A glutamine on a strand of the target lay where the binder's first helix and one of its loops converged, in a site that also offered aromatic side chains and proline-bearing loops. The target was a TIGR03067 domain-containing protein from a Planctomycetales bacterium, possibly a single domain of it, and the binder was an 82-residue helical minibinder. All structures and binding effects described here were computed, and none was measured in a laboratory.

Target sequence: MLQGSWTLVSGEQDGVEIPAADLDEYHLTITGNRHLVQWAGAVLEGTHTIDESQTPIAIDSADSVGPFEGMSLKGIVELDGNQLNICFAAPGQPRPTEFTTRDNKATVLHRWKRQDQ

Starting binder: QTWLEVIKEQAKKLARKLAKQGELSPEELFERVEKAVEATLNLTKAQKEKILAKLYAFREKVAKKGKASEAELEAILDKIFQ

In silico complex, binder last:
């Protein structure tokens, strides 16, 4: 169940970690197949699709990266209680198979925790 | 290959495509690159700020010149994403 509001516990891109001081600037809201992400004053909205028949569970995001509008990001997702881990490859790159950016070219990993209500 | 290298190469491919169609506008290209950088969840705040500062500086230089060729824009993209 991906629905809800999430705060960032950790993140890394190409093996480089997001500084701890920046983590509280990241928020994610999932409603149905729609998501809204806040990042350092920027807001991103989009839609996603989930394929639970895959291991890890596959996610495609349709919020398209800039000049390459129409390309989806291919990713994997796992939910463990109130922790949501999402790993995406850059546009046009193959879907990741592991929740790590080490030895994974052009990938990002975000670990989210559910925000208390 | 890093996330940023992928974005850079895709921006170059877009510039080449638009040039072949006779539709390349430096202003439009910079705008689309800016949106890609701003919208990606995958850049740290520091990386985003550094890239955007370079982009704005080159955008201003090109605006003062009034034009830039496809080759010049590709070289600028190399510098923006260094």
């Amino acid at each position: 169940m991906l629905q809800g509001s999430w705060t960032l516990v950790s993140g890394e891109q190409d093996g480089v970690e997001i500084p701890a001081a920046d983590l509280d600037e990241y928020h994610l809201t999932i409603t149905g197949n729609r998501h809204l992400v806040q990042w350092a004053g920027a807001v991103l909205e989009g839609t996603h699709t989930i394929d639970e028949s895959q291991t890890p569970i596959a996610i495609d995001s349709a919020d398209s990266v800039g000049p390459f509008e129409g390309m989806s990001l291919k990713g994997i997702v796992e939910l463990d209680g109130n922790q949501l881990n999402i790993c995406f490859a850059a546009p046009g790159q193959p879907r990741p198979t592991e929740f790590t950016t080490r030895d994974n070219k052009a990938t990002v990993l975000h670990r989210w925790k559910r925000q208390d209500q | 290959q890093t996330w940023l290298e992928v974005i850079k190469e895709q921006a170059k491919k877009l510039a080449r495509k638009l040039a072949k169609q006779g539709e390349l506008s430096p202003e439009e290209l910079f705008e689309r690159v800016e949106k890609a950088v701003e919208a990606t969840l995958n850049l740290t705040k520091a990386q985003k700020e550094k890239i955007l500062a370079k982009l704005y500086a080159f955008r201003e230089k090109v605006a003062k010149k009034g034009k830039a060729s496809e080759a010049e824009l590709e070289a600028i993209l190399d510098k923006i994403f260094q």

Each mutant was made from the template, meaning the best binder so far, and compared with it. Substitutions were carried forward only where stated.

The first mutant changed the binder's Thr40 to Val, at a loop position that grazed target Trp39. Computed binding went down. The complex could not be placed reliably, and so faint a contact did not explain the loss.

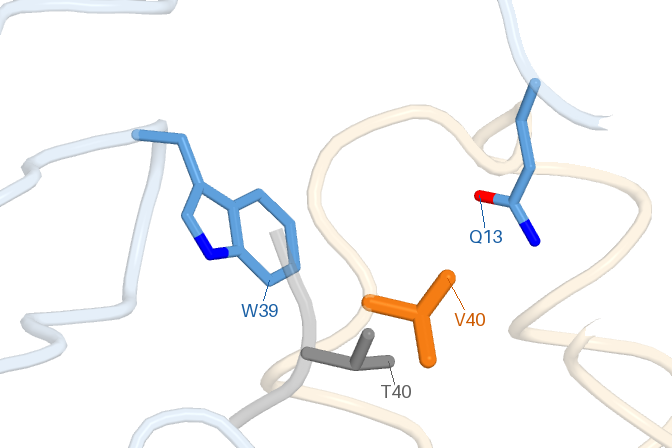
Thr40 to Val near target Gln13 and Trp39, with the old side chain gray, the new one orange and target residues blue. These views use one predicted model apiece and draw its polar contacts as dashes; the text counts only contacts that most of the models share.

Leu14 to Tyr, Val33 to Ile and Lys48 to Glu put one substitution in each of helices 1, 2 and 3. Leu14 and Val33 had brushed target Pro67, while Lys48 had rested against target Trp39. This mutant underperformed in silico and had no dependable binding geometry. Added bulk or the reversed charge could have been responsible.

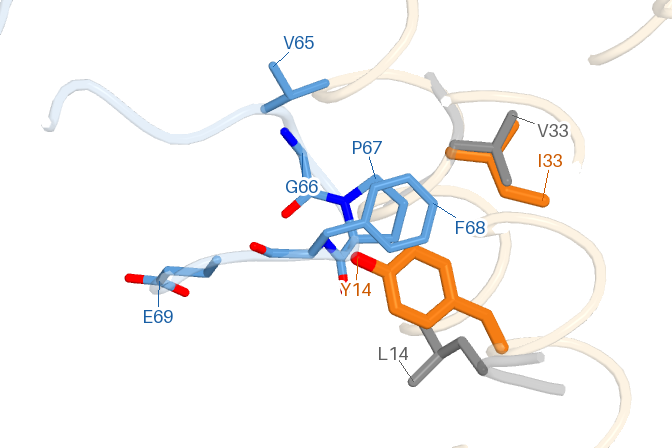
Leu14 to Tyr and Val33 to Ile, overlaid on the template's pose beside target Val65 through Glu69.

Another mutant combined Trp3 to Phe, Ala36 to Tyr and Asn42 to Ser. In helix 1, Trp3 had nestled among target Gln13, Ala89 through Pro91 and Ala106 through Val108, with a backbone hydrogen bond to target Asp14. Ala36 had met target Pro67, and Asn42 had engaged target Gln13 and Val108. The result was a predicted loss. With the placement uncertain and several patches altered, no single cause stood out.

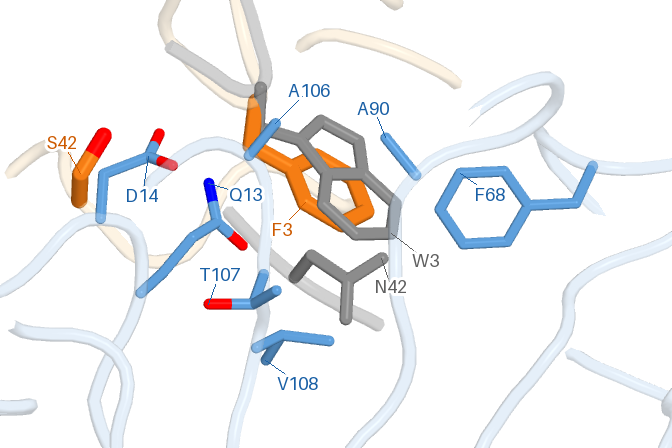
Trp3 to Phe and Asn42 to Ser, with target residues including Gln13, Asp14 and Val108.

Gln1 to Met, Arg32 to Lys and Lys48 to Arg came next. Gln1 had formed a backbone-to-backbone hydrogen bond with target Ala106, Arg32 had bonded to the backbone of target Pro67, and Lys48 had leaned on target Trp39. Computed binding was essentially unchanged. Met1 and Arg48 kept the old contacts, while Lys32 lost its hydrogen bond but still lay against target Pro67, suggesting that this bond contributed little.

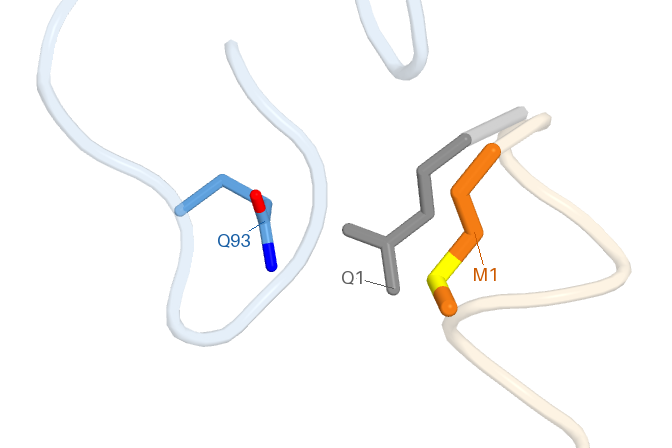
Gln1 to Met beside target Gln93.

Three loop residues changed in Gln1 to Trp, Thr2 to Tyr and Leu43 to Ile. The originals had contacted target Ala106, Asp14 and Gln13, respectively. By the model, this mutant was far less likely to bind, and no credible complex emerged. The aromatic rings may have crowded the binder's N-terminus, or the branched Ile may have disturbed the backbone hydrogen bond that Leu43 had made.

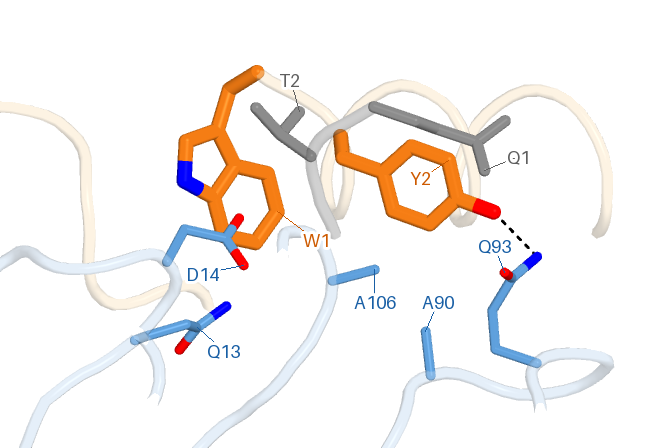
Gln1 to Trp and Thr2 to Tyr near target Asp14, Gln93 and Ala106.

Gln10 to Asn, Ala39 to Ile and Leu41 to Pro were then made together. Gln10 had touched target Phe68, Met71 and Pro91, hydrogen bonding to that proline's backbone. Ala39, in helix 2, had scarcely reached target Leu44, and Leu41 had lain on target Val37 and Leu44. The mutant outperformed the template in silico and replaced it.

The binder shifted on the target. Asn10 kept only the hydrogen bond, Ile39 settled against target Trp39, Ala42, Leu44, Pro67 and Phe68, and Pro41 met target Gln13, Ile18 and Tyr26. Binder Trp3 gained contact with target Trp39 as binder Lys48 lost it. Better filling of a hydrophobic patch by Ile39 was a plausible reason, although no mutant isolated it.

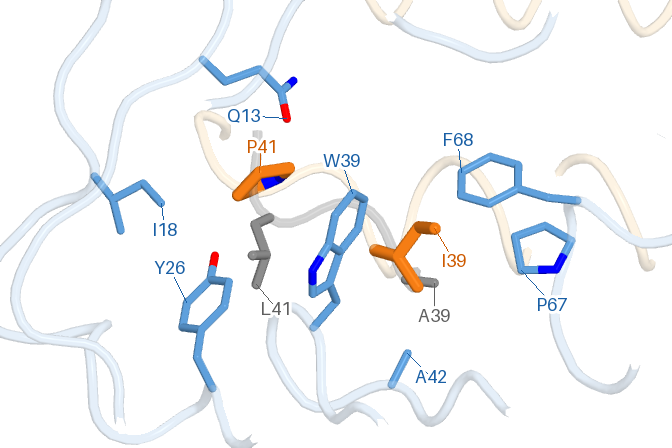
Leu41 to Pro and Ala39 to Ile near target Gln13, Tyr26, Trp39 and Phe68, with the old binder laid onto the new pose.

Trp3 to Phe was tried alone on this template, where the indole lay among target Gln13, Trp39, Ala89, Ala90 and Ala106 through Val108. Computed binding fell sharply, leaving no trustworthy pose. The smaller ring probably could not fill this broad, largely nonpolar pocket.

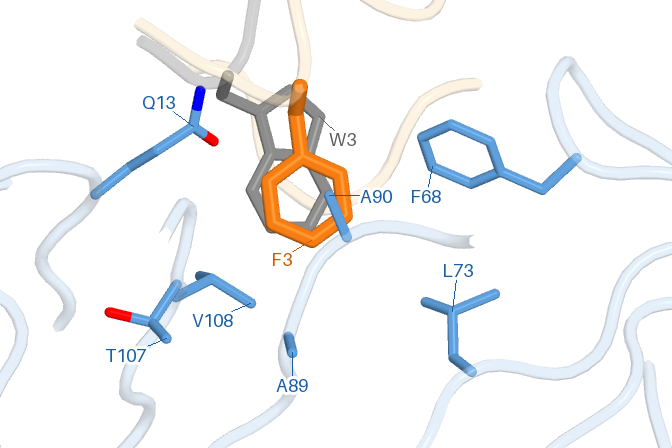
Trp3 to Phe among target Gln13, Phe68, Leu73, Ala89, Ala90, Thr107 and Val108.

Gln1 to Ile replaced the terminal residue whose backbone paired with target Ala106. A predicted loss followed. Ile1 only skimmed target Gln93, Lys105 and Ala106, and contacts also shifted around binder Ile39 and Asn42. Since unbranched Met had preserved the backbone bond earlier, branching close to the main chain may have disrupted it.

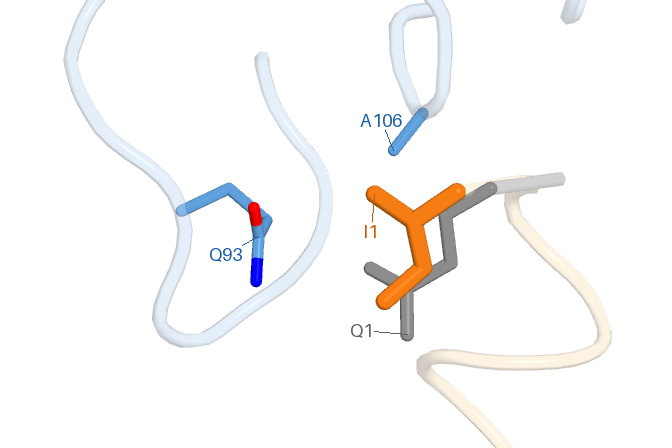
Gln1 to Ile beside target Gln93 and Ala106.

The next mutant carried Thr2 to Val, Asn10 to Ser and Lys35 to Tyr. Thr2 had rested on target Asp14, Asn10 had bonded to target Pro91, and Lys35, in helix 2, had lain against target Pro67. It underperformed badly in silico and could not be positioned with confidence. Ser may have been too short for the hydrogen bond, or Tyr too bulky for its surroundings.

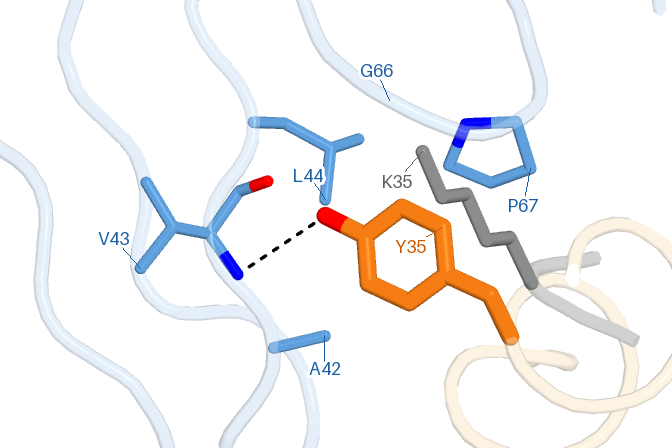
Lys35 to Tyr near target Ala42, Val43, Leu44, Gly66 and Pro67.

Glu38 to Leu removed a charge from helix 2, where the old residue made only glancing contact with target Ala40. The predicted loss was large, with no reliable complex. The interface contacts offered no explanation.

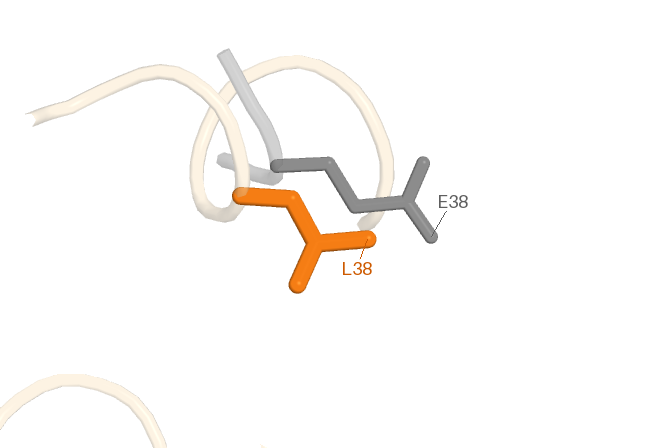
Glu38 to Leu, with no target residue close enough to be drawn.

Thr2 to Lys, Trp3 to His and Val6 to Gln altered the start of the binder. Thr2 had touched target Asp14, Trp3 had occupied its pocket, and Val6 had covered target Ala90 and Gln93. The model rated this mutant much less likely to bind and found no convincing placement. Polar replacements probably suited the nonpolar patch poorly, though their separate effects were unknown.

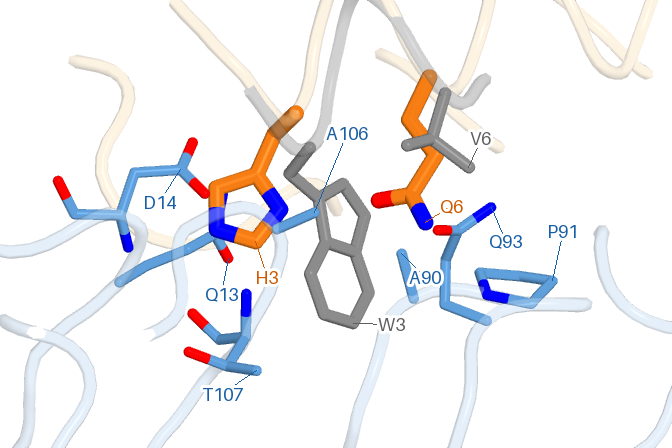
Trp3 to His and Val6 to Gln, overlaid on the template's pose near target Gln13, Ala90 and Gln93.

Pro41 to Ser changed the loop residue lying against target Gln13, Ile18 and Tyr26. Computed binding rose greatly, and this mutant became the template. Ser41 made both backbone and side-chain hydrogen bonds with target Gln13. Binder Ile39 gained a backbone bond to target Trp39 while leaving target Ala42 and Leu44, and binder Gln1 and Arg32 reached target Gln93 and Glu69, respectively. The hydroxyl likely complemented the glutamine's amide, and removing the proline ring may have let the loop settle.

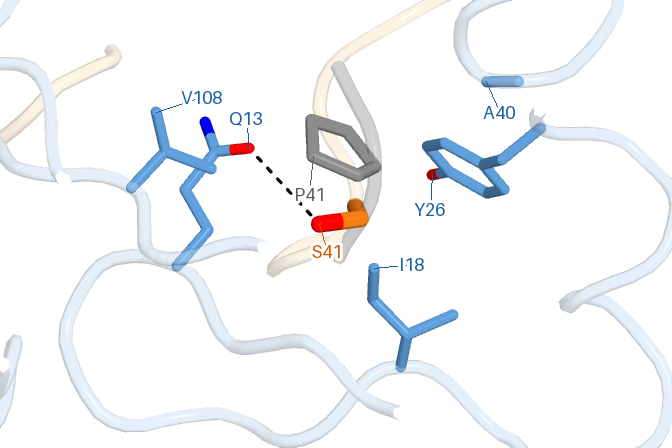
Pro41 to Ser near target Gln13, Ile18, Tyr26, Ala40 and Val108.

Thr2 to Phe, Lys35 to Tyr and Ser41 to Ala followed. Thr2 had been at the fringe of target Asp14 and Ala106, Lys35 had grazed target Pro67, and Ser41 had held target Gln13. This brought a large predicted loss and an unresolved binding mode. Either the new rings or the missing hydroxyl could have accounted for it.

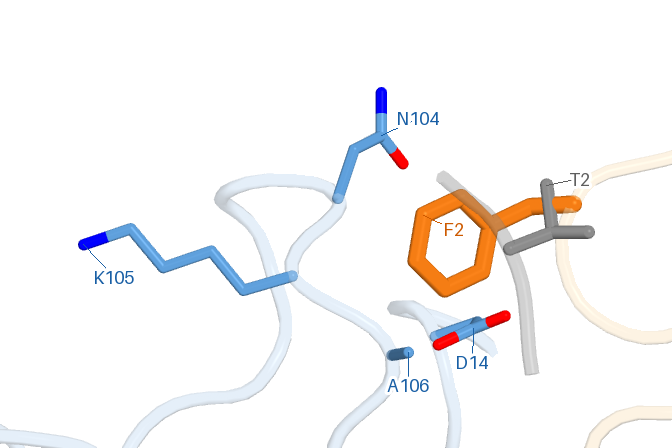
Thr2 to Phe, overlaid on the template's pose near target Asp14, Asn104, Lys105 and Ala106.

Ser41 to Ala alone removed the hydroxyl that had bonded to target Gln13. Computed binding dropped steeply. Ala41 retained the backbone bond and sat against target Gln13 and Ile18, so small size and freedom from proline were apparently not enough. The side-chain hydrogen bond seemed to be what mattered.

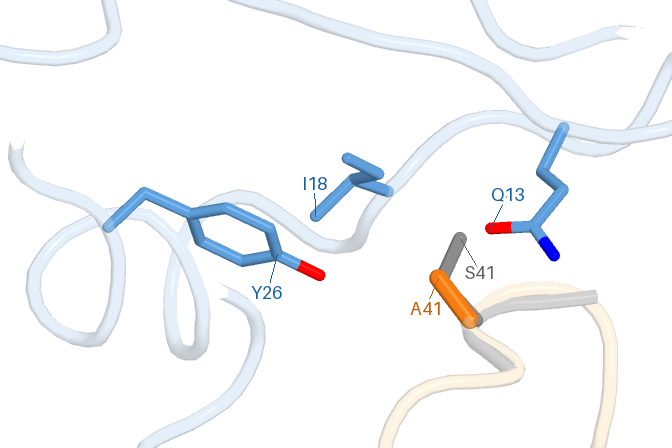
Ser41 to Ala beside target Gln13, Ile18 and Tyr26.

Ala36 to Ser added a hydroxyl in helix 2, where Ala had just brushed target Pro67. It gave a predicted gain and was carried into the template. Ser36 touched that proline just as lightly. Binder Arg32 now lay against it too, while binder Gln1 lost its bond to target Gln93 and binder Ile39 lost contact with target Ala40. These small rearrangements did not clearly explain the gain.

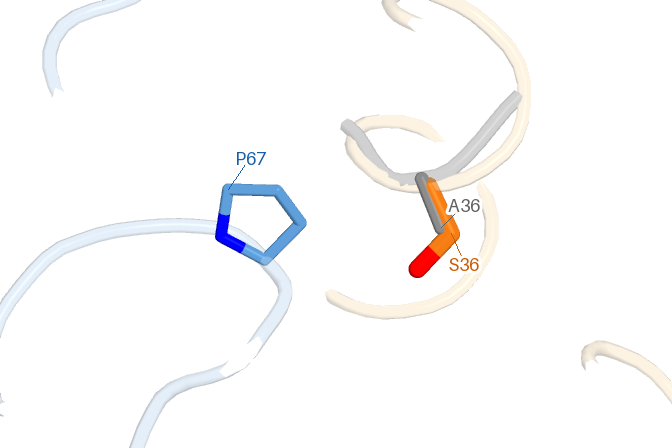
Ala36 to Ser beside target Pro67.

Lys35 to Ala trimmed the neighboring side chain, also at the edge of target Pro67. In silico, the mutant performed about as well as the template, which was retained. Ala35 kept the same marginal contact, suggesting that the lysine's length and charge were dispensable.

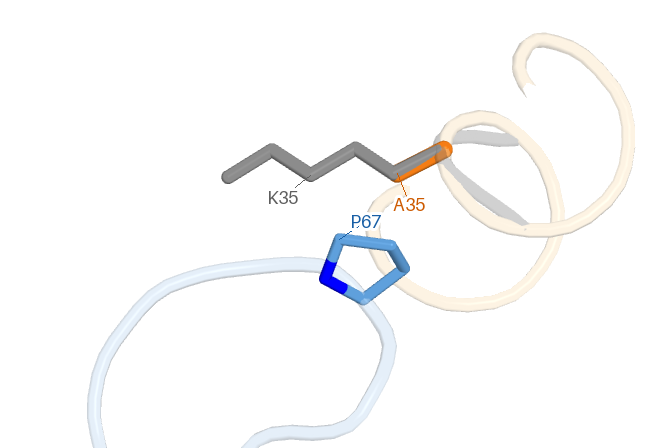
Lys35 to Ala beside target Pro67.

Trp3 to Phe was combined with two reversions, Asn10 to Gln and Ile39 to Ala. Trp3 had filled its pocket, which now included target Phe68, and Asn10 had bonded to target Pro91. Ile39 had pressed against target Trp39, Pro67 and Phe68. The mutant was far less likely to bind, by the model, and lacked a dependable pose. Trp3 to Phe had already caused a large predicted loss alone, so the cost of the reversions could not be judged.

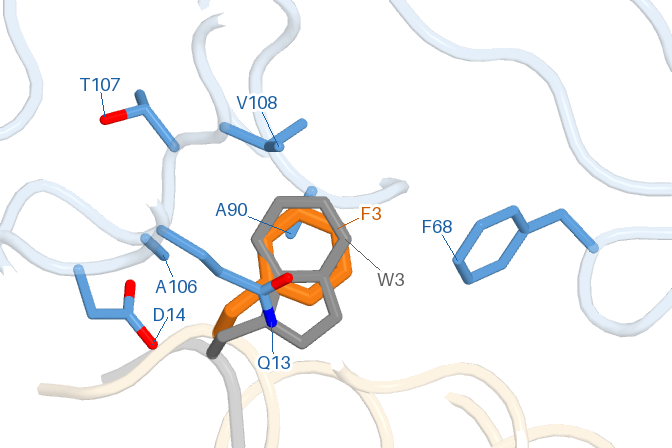
Trp3 to Phe with target residues including Gln13, Phe68, Ala90 and Val108.

The best design overall carried Gln10 to Asn, Ala36 to Ser, Ala39 to Ile and Leu41 to Ser, the last by way of Pro. It far outperformed the starting binder in silico, and its interface was predicted with confidence.

Final binder: QTWLEVIKENAKKLARKLAKQGELSPEELFERVEKSVEITSNLTKAQKEKILAKLYAFREKVAKKGKASEAELEAILDKIFQ

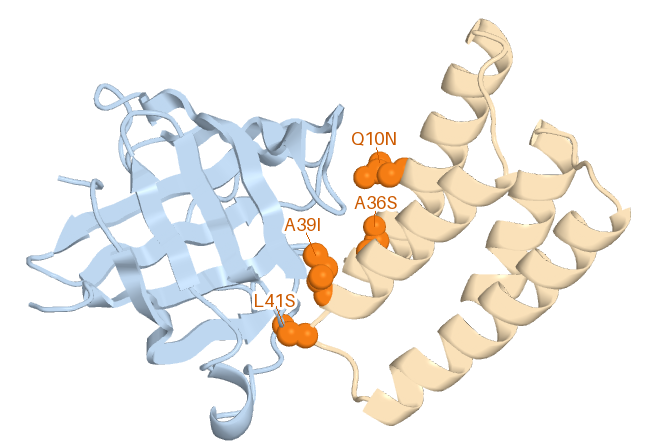
The final complex, with the target pale blue, the binder pale orange and side chains that differ from the start as orange spheres.

The predictions favored a large aromatic anchor together with a small hydrogen-bonding residue. The clearest evidence supported Trp at binder position 3, in the pocket around target Ala89, Ala90 and Ala106 through Val108, and Ser at binder position 41, facing target Gln13. Ser was also preferred to Ala at binder position 36, for unclear reasons. Hydrophobic binder Ile39 against target Trp39, Pro67 and Phe68, and the amide of binder Asn10 at the backbone of target Pro91, were favored only as part of a group. The binder's Val6, Arg32 and Asn42 completed the modelled interface but were never changed alone.

The predictions argued against Phe at binder position 3, losing the hydroxyl at 41, Ile at 1 and Leu at 38. Every mutant that added an aromatic ring at binder position 1, 2, 14, 35 or 36 also showed a predicted loss, although each carried other substitutions that could have shared the blame.